# Side-chain replacements in a minibinder against a DUF306 protein

The starting design was a 71-residue minibinder that laid its second strand along a strand of the target and rested its second helix on the neighbouring sheet. The target was a DUF306 domain-containing protein from Odoribacteraceae, possibly one domain of it. All structures and binding effects here came from computation, not experiment.

Target sequence: MKTILFLILIGLGVTACNSSRNIVKLTGVKWVLEKLDGKPLQMKENGNKVYIHFNDTEKRADGMAGCNRFFGGYELDGKTLKFSQMGSTRMACPDMEVESAFFKMLENTDRFEIKDHTLLLMNRNQVLAEFKSEPLKEK

Starting binder: QPYRRPFKLRYGGKEPLEFEPFPSTEEERRRPLSDEDVRRAFREVARFYDIDPDDPEYQESLEEAKEEARQ

Predicted complex (target, then binder):
Amino acid sequence: MKTILFLILIGLGVTACNSSRNIVKLTGVKWVLEKLDGKPLQMKENGNKVYIHFNDTEKRADGMAGCNRFFGGYELDGKTLKFSQMGSTRMACPDMEVESAFFKMLENTDRFEIKDHTLLLMNRNQVLAEFKSEPLKEK
Amino acid sequence: QPYRRPFKLRYGGKEPLEFEPFPSTEEERRRPLSDEDVRRAFREVARFYDIDPDDPEYQESLEEAKEEARQ
Repeated sequence: MKTILFLILIGLGVTACNSSRNIVKLTGVKWVLEKLDGKPLQMKENGNKVYIHFNDTEKRADGMAGCNRFFGGYELDGKTLKFSQMGSTRMACPDMEVESAFFKMLENTDRFEIKDHTLLLMNRNQVLAEFKSEPLKEK
Repeated sequence: QPYRRPFKLRYGGKEPLEFEPFPSTEEERRRPLSDEDVRRAFREVARFYDIDPDDPEYQESLEEAKEEARQ
């Protein structure tokens, strides 16, 4: 009677502890607006883009909202994102409604999400705007 | 009726830039612009356009804007 009992070990330390997490990269990227308030962006002025860039060093954001540049501060805490102290140039533009809606969206933003090359600016559970990172361009 | 005239920033003999701060929170909407708010906005524009902060036209424009904001 020989019972070999055992070899129940264990081997399973599945370590799910995977340190290779995706790095959230809000800063240092040019985010080009593609949707605002759930609608694809449509611009009258040929070649103009709406985009935002976040500067990490000074916690300042800047970009274009059509033919006008804008700037301001941002505060970041986890997924919480708030803009403050905003300003813009004031040129007459064919796309003034888009500019106004974009600035109002920034005012209403309280958080963000990043998935792959997409940035979502949000208020609570509502997506206010969707951006794509600009592809790297060789000069 | 509260409308804000854009600030004019002159520099290097070039066409003046027009820009304005605008509120991004309800609290900001209720308060007048301070000298520091104006100074900060001027610095942001200067960075965008590589304007020398020692440019006499820039400094004059900044002082004019602070005075306008106090009215």

Binder residues Glu18, Glu20 and Phe22 made backbone hydrogen bonds with target Arg90, Ser88 and Met86, respectively. From the binder's second helix, Ala41, Glu44, Val45 and Phe48 surrounded target Phe71, and Glu44 also formed a salt bridge with target Arg60. Each mutant was built on the best design so far, and its replacements were kept only if the prediction improved.

## A41S

Binder Ala41, whose methyl group rested on target Phe71, became serine. Predicted binding was weaker. The mutant had no reliable pose, so a penalty for placing a hydroxyl beside the ring in this design was only a guess.

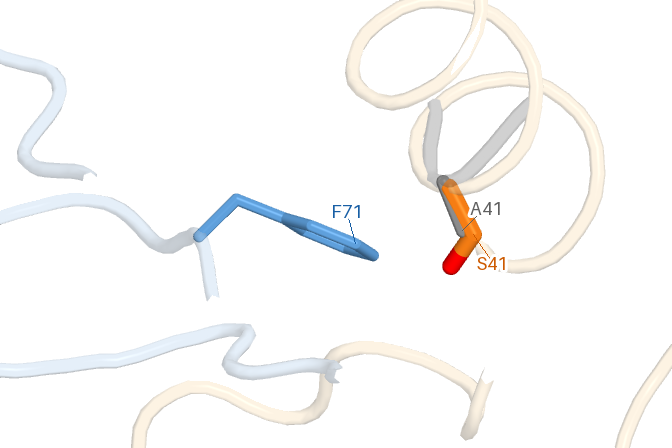
A41S overlaid on the earlier pose beside target Phe71, with the old side chain gray, the new one orange and the target blue. These views use one predicted model apiece and draw its polar contacts as dashes; only those that persist from model to model count as bonds in the text.

## P6Q/F22M

Binder Pro6 touched target Arg90, while Phe22 lay against target Met86, Gly87, Ser88 and Phe103. Replacing them with glutamine and methionine was expected to reduce affinity. No dependable pose emerged. Losing the broad aromatic ring may have mattered, but the two effects could not be separated.

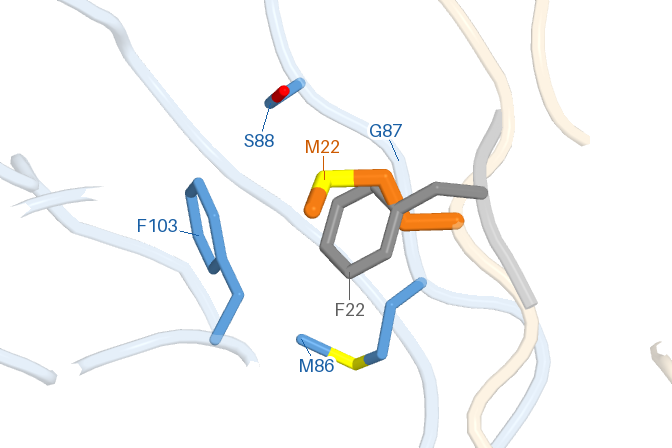
F22M with target Met86, Gly87, Ser88 and Phe103.

## P21L

Leucine replaced Pro21, which sat in the binder's pairing strand and only grazed target Met86 and Gly87. Predicted binding became much stronger, making this the best design so far.

Leu21 reached target Phe71, and binder Glu18 gained a salt bridge with target Arg90, although a few other contacts were lost. Leucine probably helped by covering the ring with hydrophobic surface. It also suits a strand better than proline, which restricts the backbone and lacks an amide hydrogen.

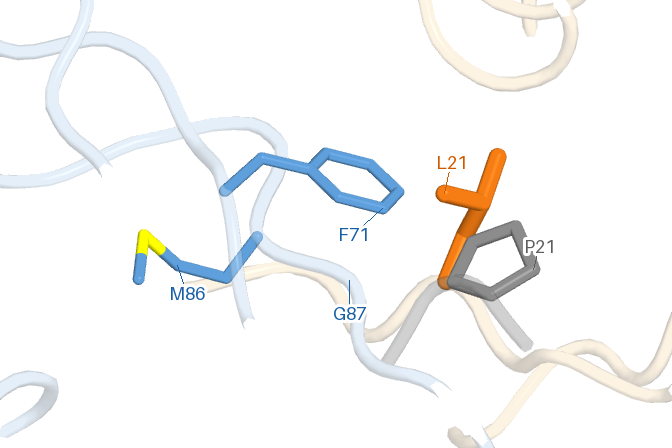
P21L with target Phe71, Met86 and Gly87.

## F48L/Y49A

Two aromatics in the binder's second helix were replaced: Phe48, which contacted target Arg69, Phe71 and Thr89, and Tyr49, which brushed target Thr89 and Met91. The pair was expected to reduce affinity. Leu48 retained only target Arg69, and Ala49 had no stable partner, suggesting that the smaller side chains covered this patch less well.

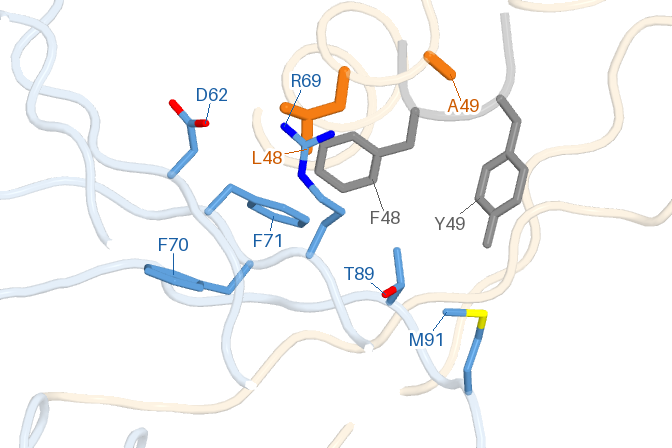
F48L/Y49A near target Arg69, Phe71, Thr89 and Met91.

## F19N

Phe19, in the binder's pairing strand, made only glancing contact with target Phe71, Ser88, Thr89 and Arg90. With asparagine there, predicted binding was much weaker, and the binder could not be placed with confidence. Such light contacts did not explain the loss. The ring may have supported the binder's own fold, and asparagine is also a poor strand former.

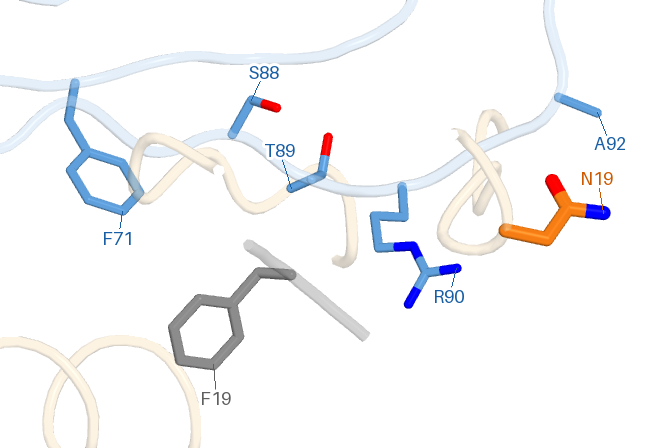
F19N overlaid on the earlier pose near target Phe71, Ser88, Thr89 and Arg90.

## Q1S/F19Q/S24H

This mutant changed binder Gln1, which skimmed target Ser100, the lightly contacting Phe19, and Ser24, a loop residue hydrogen-bonded to the backbone of target Phe83. A large drop in affinity was predicted, again without a trustworthy pose. A polar residue at binder position 19 was the natural suspect after F19N, though the other replacements could have contributed.

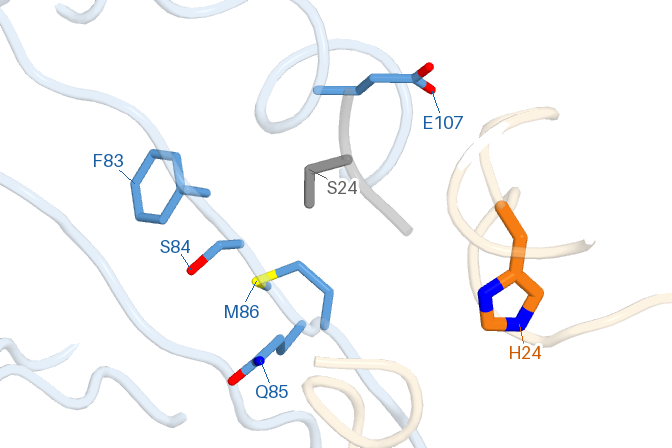
S24H overlaid on the earlier pose near target Phe83, Ser84, Gln85, Met86 and Glu107.

## F48Y

Tyrosine added a hydroxyl to binder Phe48, the ring lying against target Arg69, Phe71 and Thr89. The mutant was predicted to bind more weakly. Tyr48 kept the first two contacts but exchanged target Thr89 for Asp62, and binder Ser24 lost its hydrogen bond. Accommodating the hydroxyl may have shifted how the binder sat.

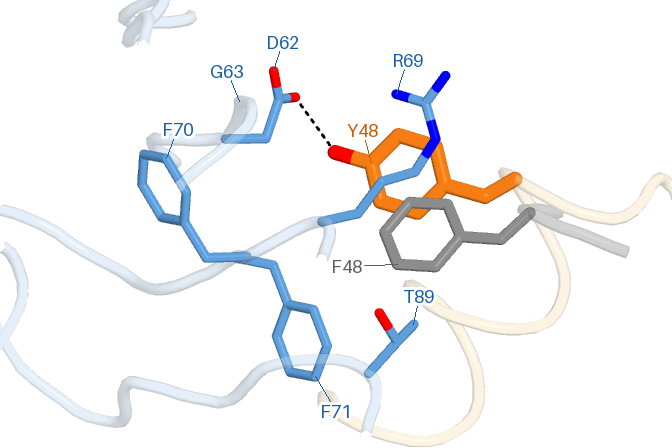
F48Y with target Asp62, Arg69, Phe71 and Thr89.

## F48Y/Y49R

The same replacement of binder Phe48 was combined with arginine in place of Tyr49, which lay at the fringe of target Thr89 and Met91. Predicted binding was weaker than for the best design so far. Tyr48 hydrogen-bonded to target Asp62 but left Phe71 and Thr89, while binder Arg49 found no lasting contact. The new polar bond apparently did not repay the lost packing.

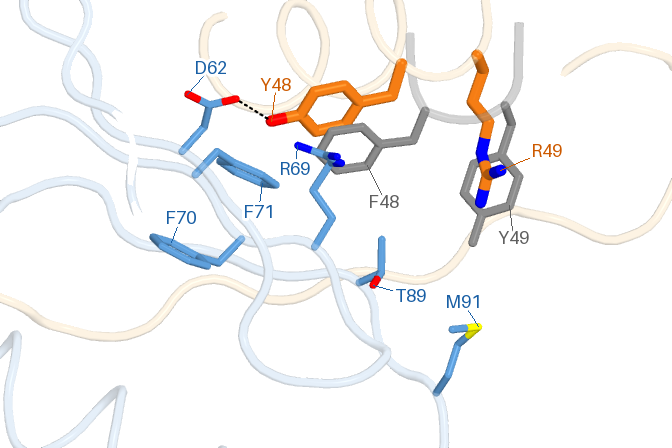
F48Y/Y49R near target Asp62, Arg69, Phe71, Thr89 and Met91.

## A41I

Binder Ala41, facing target Phe71, was enlarged to isoleucine. This was expected to reduce affinity sharply. Ile41 still touched the ring, but binder Leu21 no longer did, and Phe48 lost target Thr89. The branched side chain probably crowded a space that Leu21 already used.

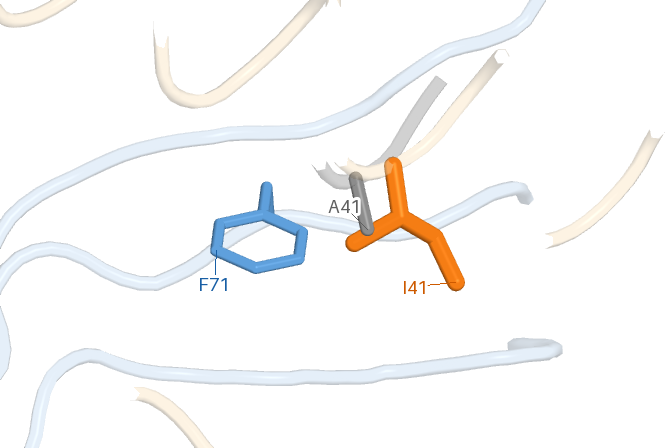
A41I beside target Phe71.

## E28I/D37A

Both of these binder acids hydrogen-bonded to target Gln85, with Glu28 engaging its backbone and also touching target Ser84. Isoleucine and alanine in their places gave much weaker predicted binding. Neither held a steady contact, and the salt bridge from binder Arg29 to target Glu107 disappeared too. This edge of the site seemed to need hydrogen-bonding partners, though neither replacement was tested alone.

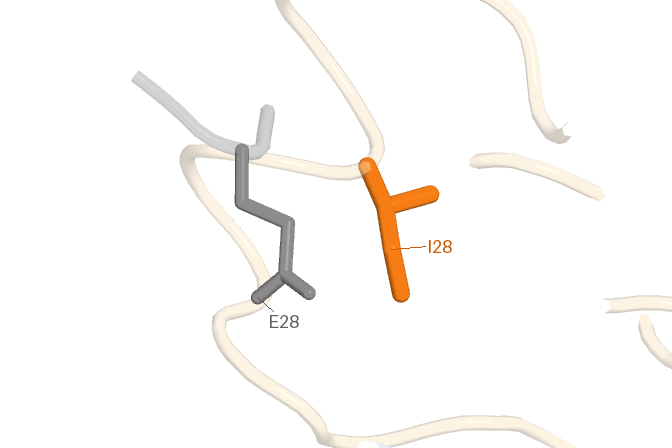
E28I with the old binder overlaid on the new pose and no target residue near enough to draw.

## S24W/K66I

Tryptophan replaced binder Ser24, which bonded to the backbone of target Phe83, and isoleucine replaced Lys66, which had no regular target contact from the binder's third helix. Together they were expected to enhance affinity, and both were carried forward with P21L.

Trp24 spread across target Phe83, Ser84, Met86, Leu106 and Glu107, whereas binder Ile66 stayed off the interface. Trading one hydrogen bond for broad packing between the target's strand and helix was the likelier explanation, but an indirect effect of K66I remained possible.

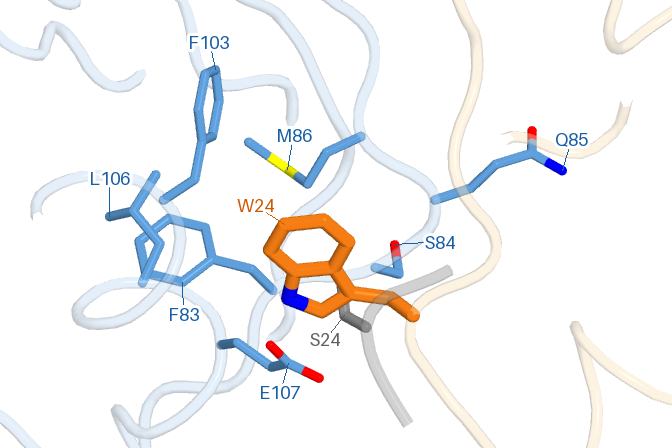
S24W with target Phe83, Ser84, Met86, Leu106 and Glu107.

## P6T/E44D/Y49F

Before these replacements, binder Pro6 touched target Arg90, Glu44 engaged target Arg60 and Phe71, and Tyr49 just reached target Arg69, Thr89 and Met91. Predicted binding weakened. Thr6 and Asp44 kept the same partners, and Phe49 settled against target Arg69 and Thr89, so the contacts offered no clear explanation.

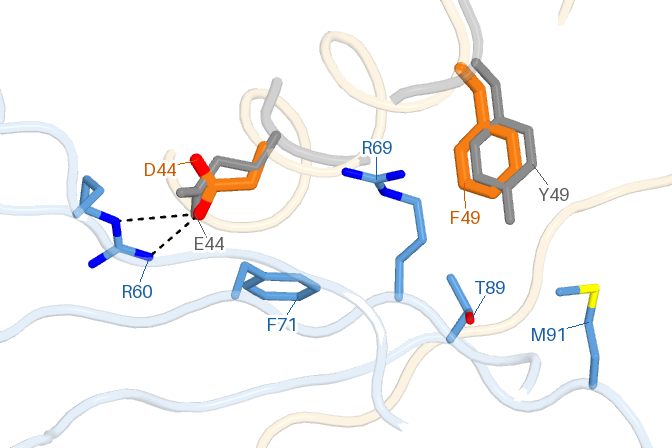
E44D/Y49F with target Arg60, Arg69, Phe71, Thr89 and Met91.

## R40E/F48R

Binder Arg40 sat against the like-charged target Arg60 and hydrogen-bonded to target Gln85, while Phe48 now touched target Asp62, Arg69 and Phe71. Changing them to glutamate and arginine was expected to reduce affinity greatly.

Both new residues formed salt bridges, Glu40 with target Arg60 and Arg48 with target Asp62. However, they gave up the contacts with target Gln85 and Phe71. Surface charges are already well solvated, so pairing them may have gained too little to compensate.

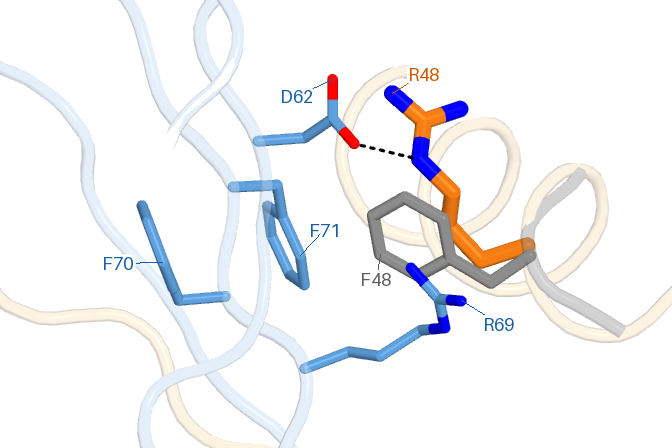
F48R with target Asp62, Arg69, Phe70 and Phe71.

## K14E/P23L/A41S

The binder's loop residues Lys14 and Pro23 had no persistent target contacts, and Ala41 rested on target Phe71. With glutamate, leucine and serine at these positions, predicted binding was stronger, and the mutant became the best design so far.

Ser41 stayed on the ring, and neither loop residue engaged the target. Binder Phe22 gained packing with target Ser88 and Phe103, and Phe48 regained target Thr89, while Trp24 left target Phe83 and Ser84. Since A41S alone had been unfavorable in the starting design, its effect either depended on context or was outweighed here. Removing Pro23 may have let the neighbouring aromatics settle differently.

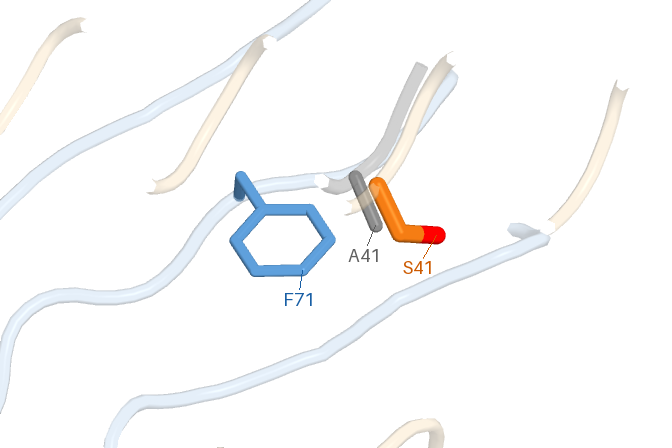
A41S beside target Phe71.

## E28Y

Glu28, in the binder's first helix, was hydrogen-bonded to the backbone of target Gln85. Tyrosine at this position was expected to reduce affinity. It leaned on the same residue without making the bond, suggesting that a hydrogen-bond acceptor in the right place was worth more than added bulk.

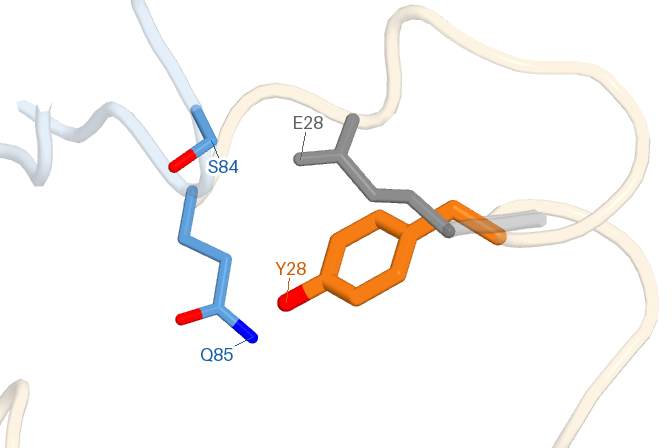
E28Y with target Ser84 and Gln85.

## F19I/S41Y

Binder Phe19 and Ser41, both now against target Phe71, became isoleucine and tyrosine. The result was weaker predicted binding. Both still touched the ring, and Tyr41 added a hydrogen bond to the backbone of target Gln85, but binder Leu21 lost its contact with target Phe71. That echoed A41I and suggested crowding, although F19I may have carried its own cost.

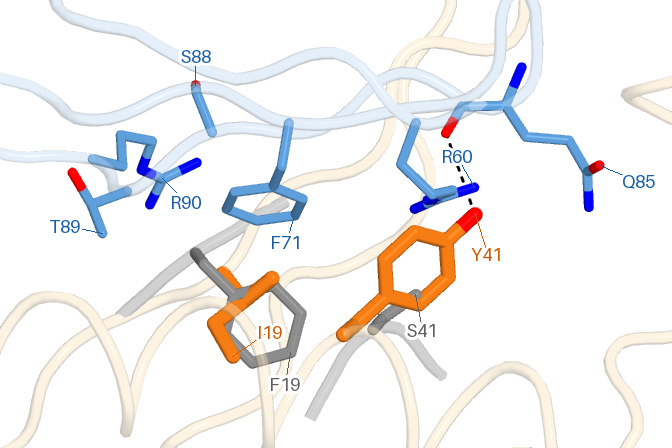
F19I/S41Y near target Arg60, Phe71, Gln85 and Thr89.

## E44Q/Y49W

Glutamine replaced binder Glu44, which paired with target Arg60 and touched target Phe71, and tryptophan replaced Tyr49, which grazed target Thr89. Affinity was predicted to fall. Gln44 hydrogen-bonded to target Arg60 and the backbones of Ala61 and Gly72, while binder Trp49 made no stable contact. Neutral bonds may not have made up for the salt bridge, but binder Trp24, Glu28 and Phe48 each lost a contact as well.

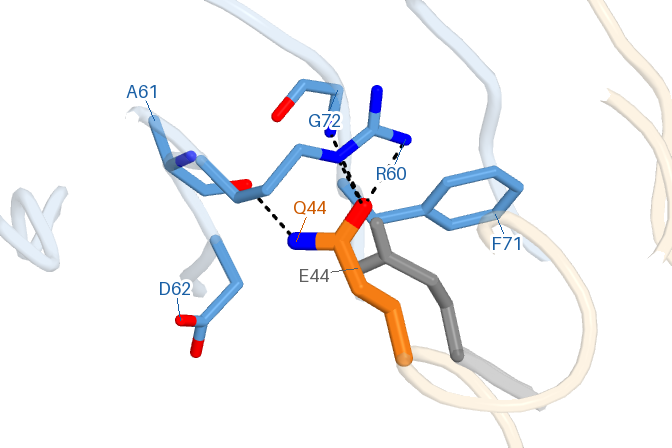
E44Q with target Arg60, Ala61, Phe71 and Gly72.

## E18A/W24K

Binder Glu18 paired through its backbone with target Arg90, and Trp24 covered target Met86, Phe103, Leu106 and Glu107. With alanine and lysine in their places, predicted binding was far weaker. Ala18 preserved the backbone bond, whereas Lys24 offered only a hydrogen bond to the backbone of target Phe83. Uncovering the largely hydrophobic patch was probably the greater loss, though the replacements were not separated.

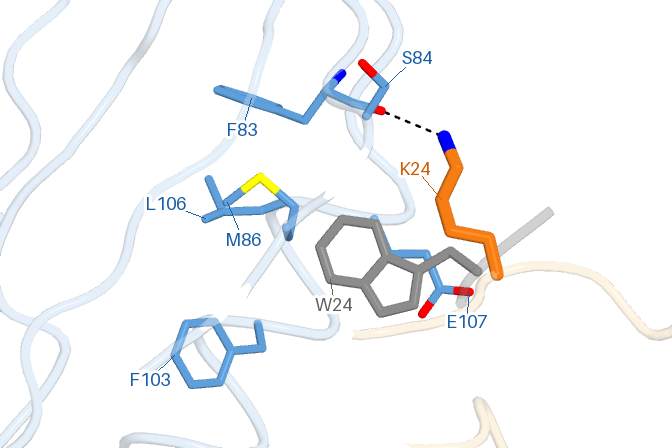
W24K with target Phe83, Met86, Phe103, Leu106 and Glu107.

## The final design: K14E/P21L/P23L/S24W/A41S/K66I

The best design overall was the K14E/P23L/A41S mutant, which also carried P21L and S24W/K66I. Its interface was modelled confidently, and its predicted binding was much stronger than that of the starting design.

Final binder: QPYRRPFKLRYGGEEPLEFELFLWTEEERRRPLSDEDVRRSFREVARFYDIDPDDPEYQESLEEAIEEARQ

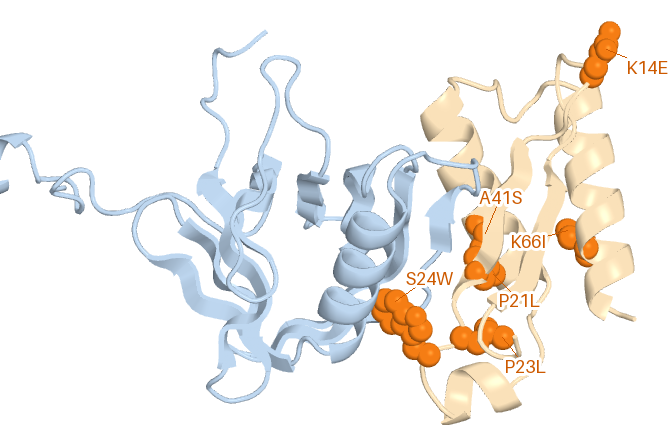
The final complex, with the target pale blue, the binder pale orange and side chains that differ from the start as orange spheres.

## What this target wanted from a binder

The predictions favored a paired strand, with binder positions 18, 20 and 22 bonded to the backbones of target Arg90, Ser88 and Met86, and hydrophobic packing at two sites beside it. At one, binder Phe19, Leu21, Val45 and Phe48 enclosed target Phe71, with a small residue at position 41 leaving room for Leu21. At the other, binder Phe22 and Trp24 covered target Met86 and Phe103, with the tryptophan extending to Leu106 and Glu107. Glutamate was favored at binder positions 28 and 44, serving the backbone of target Gln85 and the charge of target Arg60.

On the binder, the predictions argued against proline at 21, polar residues at 19, bulk at 41 and any tested substitute for Phe48, although some of that evidence came from combined replacements. Mutants that gained hydrogen bonds or salt bridges while giving up packing on target Phe71 were repeatedly predicted to bind more weakly.